Changes to a nanobody modelled against RuvC

Target, crossover junction endodeoxyribonuclease RuvC: MVILGIDPGTAICGYGLIEVQGNRLSALAYGAVRTPAHTSQASRLQTIFTDLEAIIATYRPTHVAVEELFFNRNVTTALTVGQARGVILLAAARAGLSVHEYKPSQVKQAVVGYGRAEKQQVQQMVRVLLALEEIPKPDDVADALAVAICCAHSLTWGVACR

Starting nanobody, numbered sequentially rather than by an antibody scheme: QGQLVESGGGLVQPGGSLRLSCADAGDTFSKNVMAWYRQAPGKERELVARIFINGNPDYADFVKGRFTISRDNAKSTLYLQMNSLKPEDTAMYYCARYDQEISPGALLYWGQGTRVTVSA

Here is the predicted structure of the unmutated complex.
Amino acid sequence: MVILGIDPGTAICGYGLIEVQGNRLSALAYGAVRTPAHTSQASRLQTIFTDLEAIIATYRPTHVAVEELFFNRNVTTALTVGQARGVILLAAARAGLSVHEYKPSQVKQAVVGYGRAEKQQVQQMVRVLLALEEIPKPDDVADALAVAICCAHSLTWGVACR
Amino acid sequence: QGQLVESGGGLVQPGGSLRLSCADAGDTFSKNVMAWYRQAPGKERELVARIFINGNPDYADFVKGRFTISRDNAKSTLYLQMNSLKPEDTAMYYCARYDQEISPGALLYWGQGTRVTVSA
């Protein structure tokens, strides 16, 4: 089973692919989609879509995991993240993939064992759980891997994904 | 980004073996998915084999167990052991790195290639 985790954004969209074999999690690939700063929002969204379709075609995940949109501080930021999420959902749907959404507290609980864990704790546990030599950078990549781990735990331990 | 330098190509008889190597001059080798592609004259480049960060391989159907991809992260080197070579394996063989930073749509960074010729 291969899970694609995604941390949405228009300037940087983090992605991580993990393989689940019984109780073992391992990273197949991870990285970021970056869009040029001097291009229109429509062009940035097109780049994200095109690159996500290439990632899906390359790694052939069976599941996509994203963090739920958390409405908090900046309306402009929430709208741009929402646009990127829409493109991500469309790419997954066109590929016939199951899409799973998780709250930030669910991700933290699954990765660290504590729903209010700090970001640095989550990132350190991503490294440990995936047996990586170092914490993935930028933070967007570590966050994408974290939501993929959350999805893996939810699917393999019989906890219903919401 | 480090350059990719392939070696180990050459002329070999059908049924023979070759081992290709690809040195990655950069410092990110262990973080990248690595692959071998090939291109015969007049054809498009095609995937031969791919090796993920966790060491799991993915082979094209035509390989049929004849080739083995491997990596040595300590030496930043990718390998392709090719056995039971056939004339249809004649091509330029390219090392490819799946860069972690994708924009716009550029998934692969290519080496210069090494030539493999299989003929009686």

None of these binders was made or tested; all structures and effects on binding are predictions.

1. Against the starting design, the mutant with Ile102Val, Pro104Val and Gly105Tyr likely tied on predicted binding. In the binder's CDR3 loop, Val102 kept the packing against target Tyr15 and Asp51 and the backbone hydrogen bond with Ala32, but, one carbon shorter, no longer reached Ile55. Positions 104 and 105 only grazed the target before and after, which may explain their tolerance. The changes were not kept.

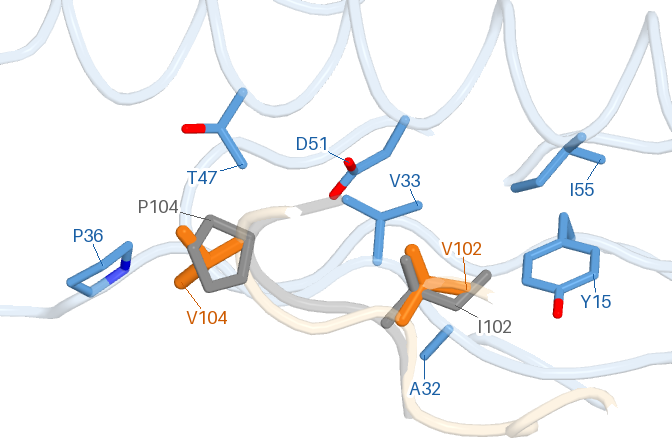
Ile102Val and Pro104Val near target Tyr15, Thr47, Asp51 and Ile55, with old side chains gray, new ones orange and target residues blue. These views use one predicted model apiece and draw its polar contacts as dashes; the text follows the consensus of the predictions, so the two can differ.

2. The takeaway for Tyr98Trp with Ser103Phe was that predicted binding deteriorated sharply. In CDR3, Tyr98 had rested against Thr58 on a target helix, and Ser103 had brushed target Asp51. The mutant could not be placed reliably on the target. Added bulk at either site may have disturbed the fit, and both changes were dropped.

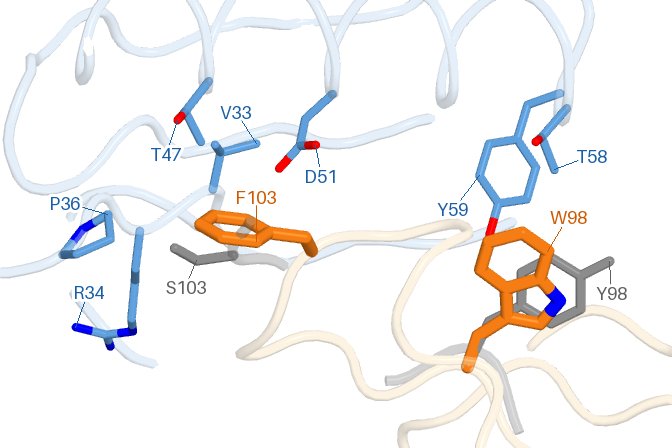
Tyr98Trp and Ser103Phe with target Arg34, Asp51, Thr58 and Tyr59.

3. The binder with Asn54Pro and Ser103Trp was predicted to fall far short of the starting design and was discarded. In CDR2, Asn54 had hydrogen-bonded to target Glu19 and Ser26 and paired its backbone with Ala27. No dependable complex emerged. Proline lacks both a polar side chain and a backbone NH, so it plausibly broke this network, although the bulky Trp103 could also have been responsible.

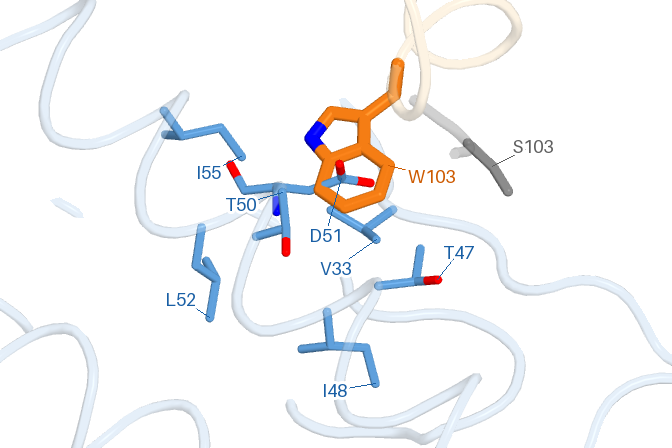
Ser103Trp, overlaid on the earlier design's pose, near target Val33, Thr47 and Asp51.

4. Against the starting design, Gln100Leu with Leu107Lys likely lost heavily on predicted binding. In CDR3, Gln100 had lain against target Tyr30 and hydrogen-bonded to the backbone of Tyr30 and Ala32, whereas Leu107 had hardly reached Thr58. The mutant's placement was uncertain. Leucine's side chain cannot form hydrogen bonds, making position 100 the likelier cause, though it was not isolated. Neither change was kept.

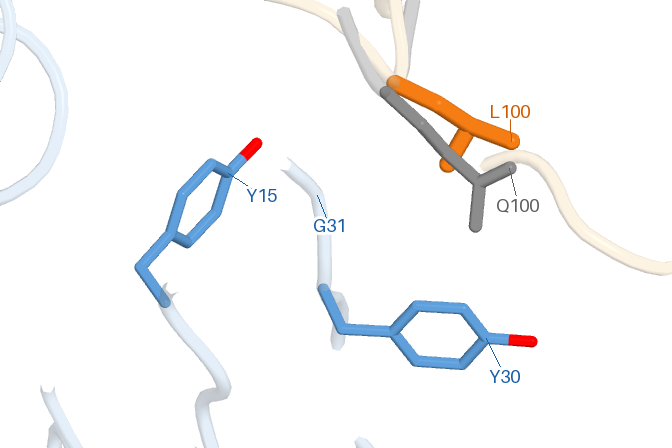
Gln100Leu beside target Tyr15, Tyr30 and Gly31.

5. For Ile53Tyr with Gly105Tyr, the takeaway was a steep fall in predicted binding. Ile53 in CDR2 had nestled against the target strand from Ala27 to Tyr30, pairing its backbone with Leu28. No trustworthy arrangement was found for the mutant, which was dropped. Since Tyr105 had been tolerated in mutant 1, suspicion fell on Tyr53, whose ring may have been too large to sit against the strand.

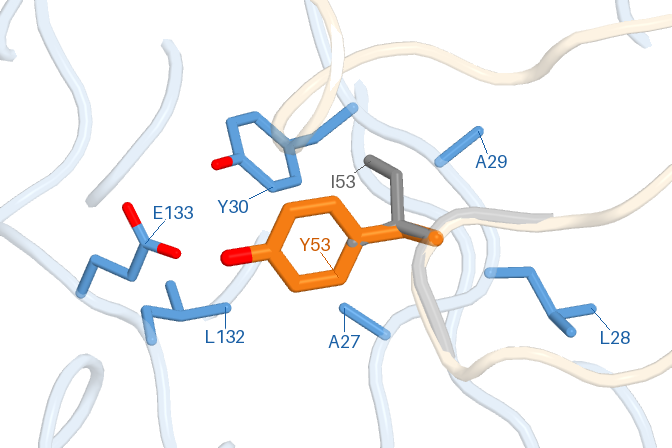
Ile53Tyr with target Ala27 to Tyr30, Leu132 and Glu133.

6. The binder with Phe52Ile and Ile102Trp was predicted to underperform the starting design by a wide margin. Phe52 in CDR2 had covered target Leu28 and Tyr59, while Ile102 had lain between the target's strands and helix. The mutant had no reliable binding position. Both sites stayed hydrophobic, suggesting that shape mattered at one or both. The changes were set aside.

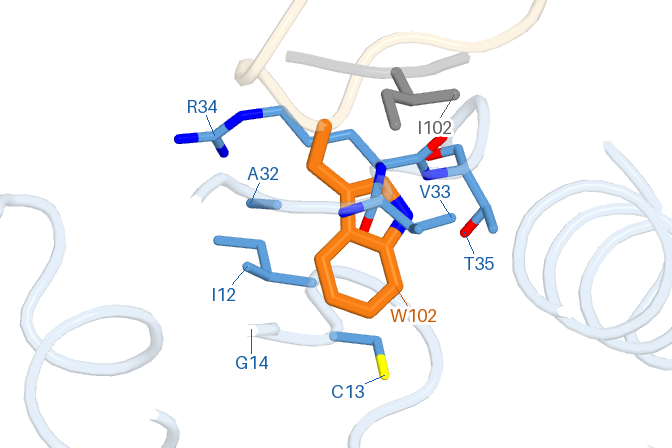
Ile102Trp, overlaid on the earlier design's pose, near target Ile12 to Gly14 and Ala32 to Thr35.

7. Against the starting design, Arg50Leu with Ser103Gln likely lost by a long way on modelled binding. Arg50 in CDR2 had donated a hydrogen bond to the backbone of target Thr58, which a leucine side chain cannot do, and glutamine lengthened the small binder residue beside target Asp51. Without a credible complex, the cause stayed unresolved. The starting design remained the best design so far.

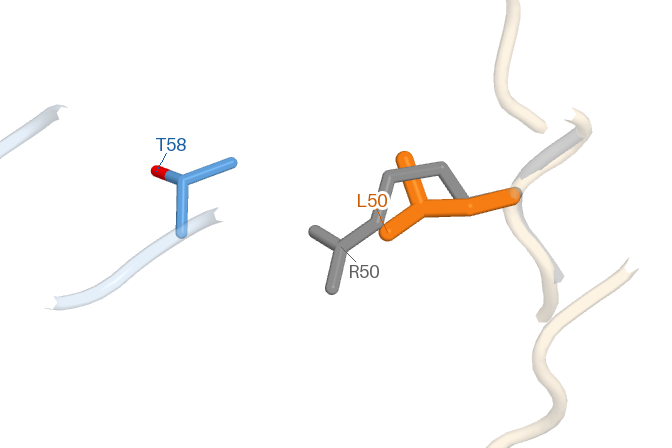
Arg50Leu, overlaid on the earlier design's pose, beside target Thr58.

8. The takeaway for Glu101Asp with Pro104Leu was that predicted binding improved. In CDR3, Asp101 kept the packing and salt bridge with target Arg34 using a shorter side chain, and Leu104 only skimmed Asp51. Elsewhere, binder Val33 lost contact with target Tyr59, and binder Asn54 lost its backbone bond to Ala27. The contacts did not explain the gain. Both changes were carried forward.

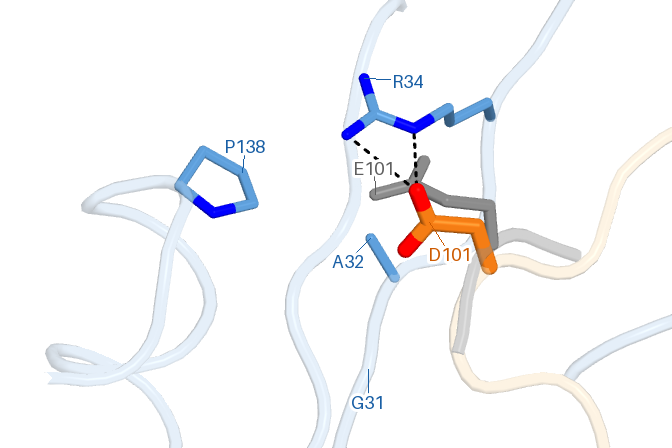
Glu101Asp with target Gly31, Ala32, Arg34 and Pro138.

9. The binder with Arg50Ala and Ser103Asp was predicted to trail far behind the best design so far, mutant 8. There, Arg50 had made only glancing contact with target Thr58, as had Ser103 with Arg34, yet the new mutant could not be positioned with confidence. Such light contacts explained little, though the added carboxylate may have been repelled by target Asp51. Neither change was retained.

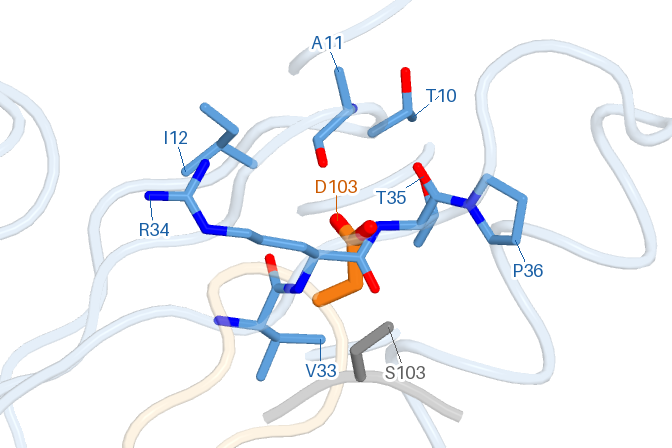
Ser103Asp, overlaid on the earlier design's pose, near target Ile12 and Val33 to Pro36.

10. Against the best design so far, Asp58Glu, Asp99Pro and Ala106Ile together likely won on predicted binding. Binder positions 58 and 106 had lacked steady contacts. Now the longer Glu58 in CDR2 formed a salt bridge with target Arg60, and Ile106 in CDR3 laid its hydrophobic side chain on Ala54 of the target helix. Pro99, like the aspartate before it, only brushed target Tyr15, but may have stiffened the loop. The Val33 and Asn54 contacts lost in mutant 8 returned, and Asp101 gained a hydrogen bond to the backbone of target Ala32. No single change could be credited, and all three were kept.

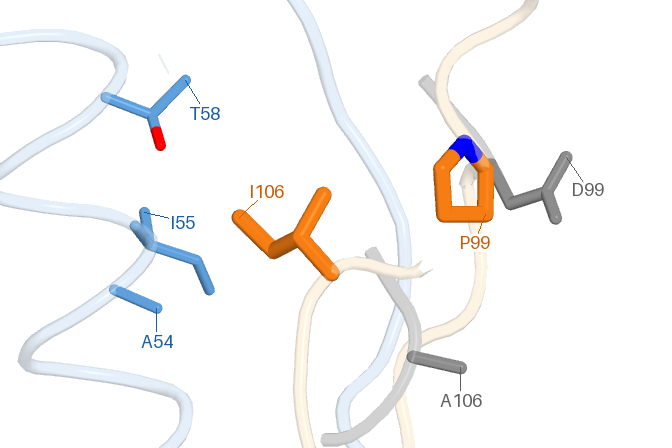
Ala106Ile and Asp99Pro with target Ala54, Ile55 and Thr58.

11. For Ile102Lys with Leu104Lys, the takeaway was that predicted binding deteriorated greatly from mutant 10. Ile102 had packed against target Tyr15, Asp51 and Ile55 while its backbone paired with Ala32 and Arg34. Leu104 had leaned on target Thr47, its backbone bonded to Asp51. No convincing complex remained. Despite the nearby aspartate, this surface seemed to prefer nonpolar side chains, perhaps because burying a charge is costly. The lysines were dropped.

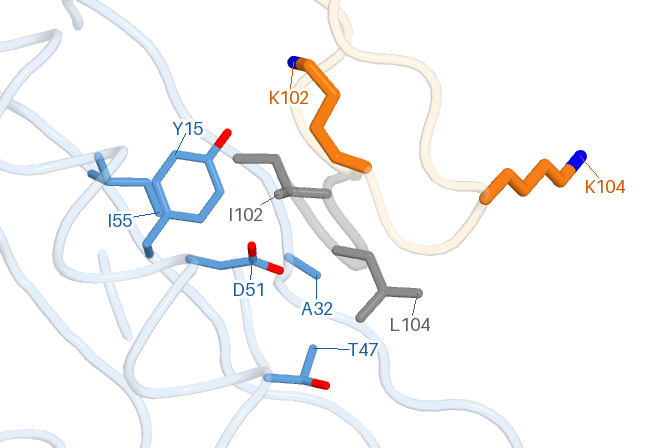
Ile102Lys and Leu104Lys, overlaid on the earlier design's pose, near target Tyr15, Thr47, Asp51 and Ile55.

12. The binder with Lys31Ile and Leu107Lys was predicted to outbind the best design so far. In CDR1, position 31 traded a salt bridge with target Glu134 for packing against Tyr30. Exposed salt bridges often contribute little, so covering an aromatic ring may have been worth more. Binder position 107 had no lasting contact in either form, though neighbouring Ile106 now also reached target Thr58. Both changes were kept, and the tolerance of Lys107 pointed further to Leu100 as the trouble in mutant 4.

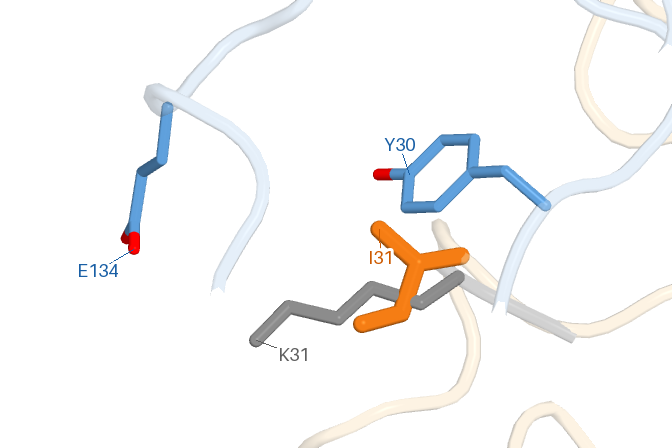
Lys31Ile with target Tyr30 and Glu134.

13. Against the best design so far, now mutant 12, Val33Ile with Ile106Asp likely lost badly on predicted binding. Ile33 in CDR1 touched target Ala29 and Tyr59 as valine had, but Asp106 gave up the packing on Ala54 and Thr58. Binder Tyr98 also left Thr58, and Gln100 and Ser103 lost hydrogen bonds to the backbone of target Ala32 and Arg34, although Gln100 gained packing on Tyr30 and Gly31. A charge facing the helix plausibly unsettled CDR3, but the larger Ile33 could have contributed. Both were discarded.

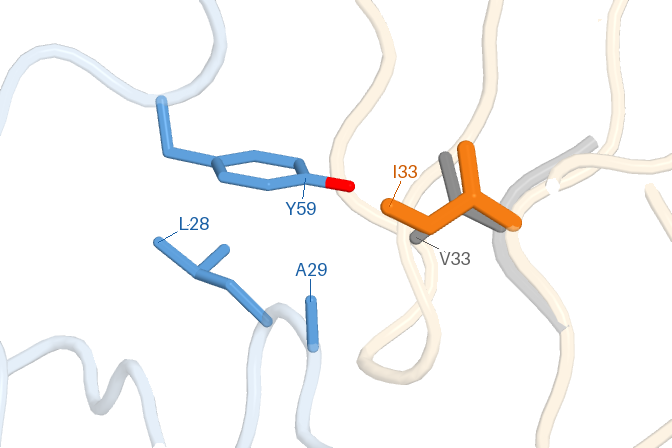
Val33Ile beside target Leu28, Ala29 and Tyr59.

14. The takeaway for Ile102Trp with Leu104Val was that predicted binding weakened. Trp102 kept the isoleucine's contacts and added a hydrogen bond to target Tyr15 and packing on Tyr15 and Ala54. The shorter Val104 kept its backbone bond to target Asp51 but lost Thr47, and binder Ile106 lost Thr58. The large ring's extra contacts apparently did not make up for the looser fit along the helix. Neither change was kept.

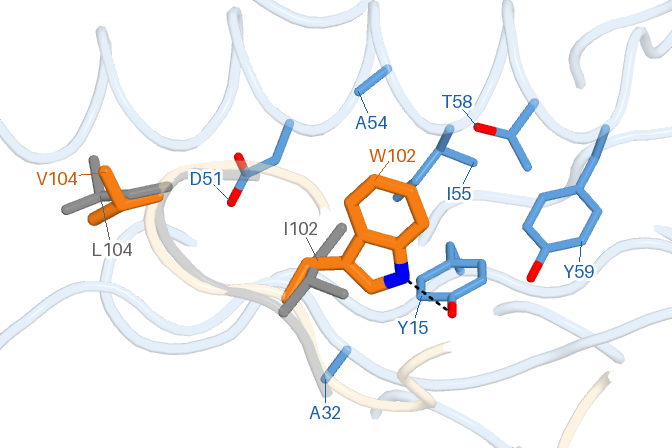
Ile102Trp and Leu104Val with target Tyr15, Asp51, Ala54, Ile55 and Thr58.

15. The binder with Phe52Val, Asn56Ser and Gln100Trp was predicted to underperform the best design so far severely. In CDR2, Val52 kept target Leu28 but exchanged Tyr59 for Glu19, and the shorter Ser56 lost the hydrogen bond to Glu19. Trp100 packed and paired backbones with target Tyr30, giving up the bonds to Tyr15 and Ala32. The binder shifted as a whole, pulling its Ile31 off target Tyr30 and moving its Val33 from Ala29 and Tyr59 to Leu28. CDR3 seemed to have slipped along the target strand, as Ile102 also gained a backbone bond with Tyr30. The changes were dropped.

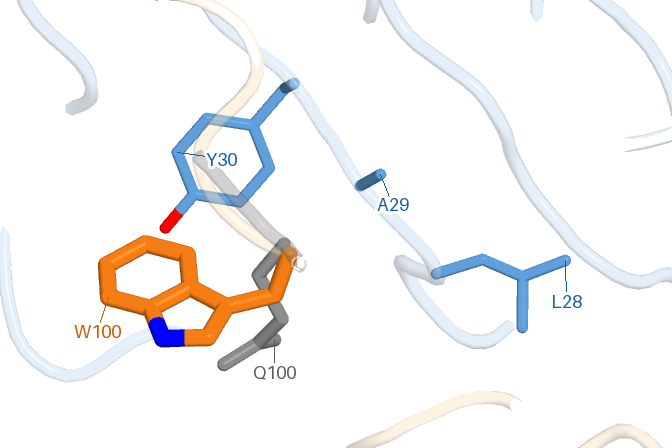
Gln100Trp near target Leu28, Ala29 and Tyr30, with the old binder overlaid on the new pose.

The best design overall was mutant 12, which carried Lys31Ile, Asp58Glu, Asp99Pro, Glu101Asp, Pro104Leu, Ala106Ile and Leu107Lys. It was predicted to bind far better than the starting design, and its interface was modelled with confidence.

Final sequence: QGQLVESGGGLVQPGGSLRLSCADAGDTFSINVMAWYRQAPGKERELVARIFINGNPEYADFVKGRFTISRDNAKSTLYLQMNSLKPEDTAMYYCARYPQDISLGIKLYWGQGTRVTVSA

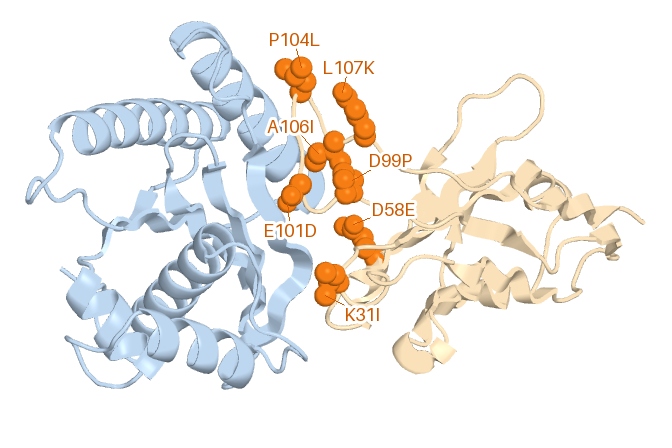
The whole final complex, with the target pale blue, the binder pale orange and side chains that differ from the start as orange spheres.

The predictions favored a binder that paired its backbone with the target's strands, through Ile53 and Asn54 at target Leu28 and Ala27, and through Gln100 and Ile102 at target Ala32 and Arg34. Around this pairing they favored medium-sized nonpolar side chains: Ile31 and Ile53 on target Tyr30, Val33 on Ala29 and Tyr59, and Ile102, Leu104 and Ile106 along the helix from Thr47 to Thr58. The binder's aromatic Phe52 covered target Leu28 and Tyr59, and its Tyr98 covered Thr58. The preferred polar residues were asparagines at 54 and 56 facing target Glu19, Arg50 at the backbone of Thr58, and acids at 58 and 101 opposite target Arg60 and Arg34.

The predictions disfavored charges at the helix-facing binder positions 102, 104 and 106, large rings at 53, 100 and 102, proline at 54, smaller residues at 52, and replacement of Arg50, Gln100 or the small Ser103. Because every mutant combined changes, these preferences remained inferences about individual positions.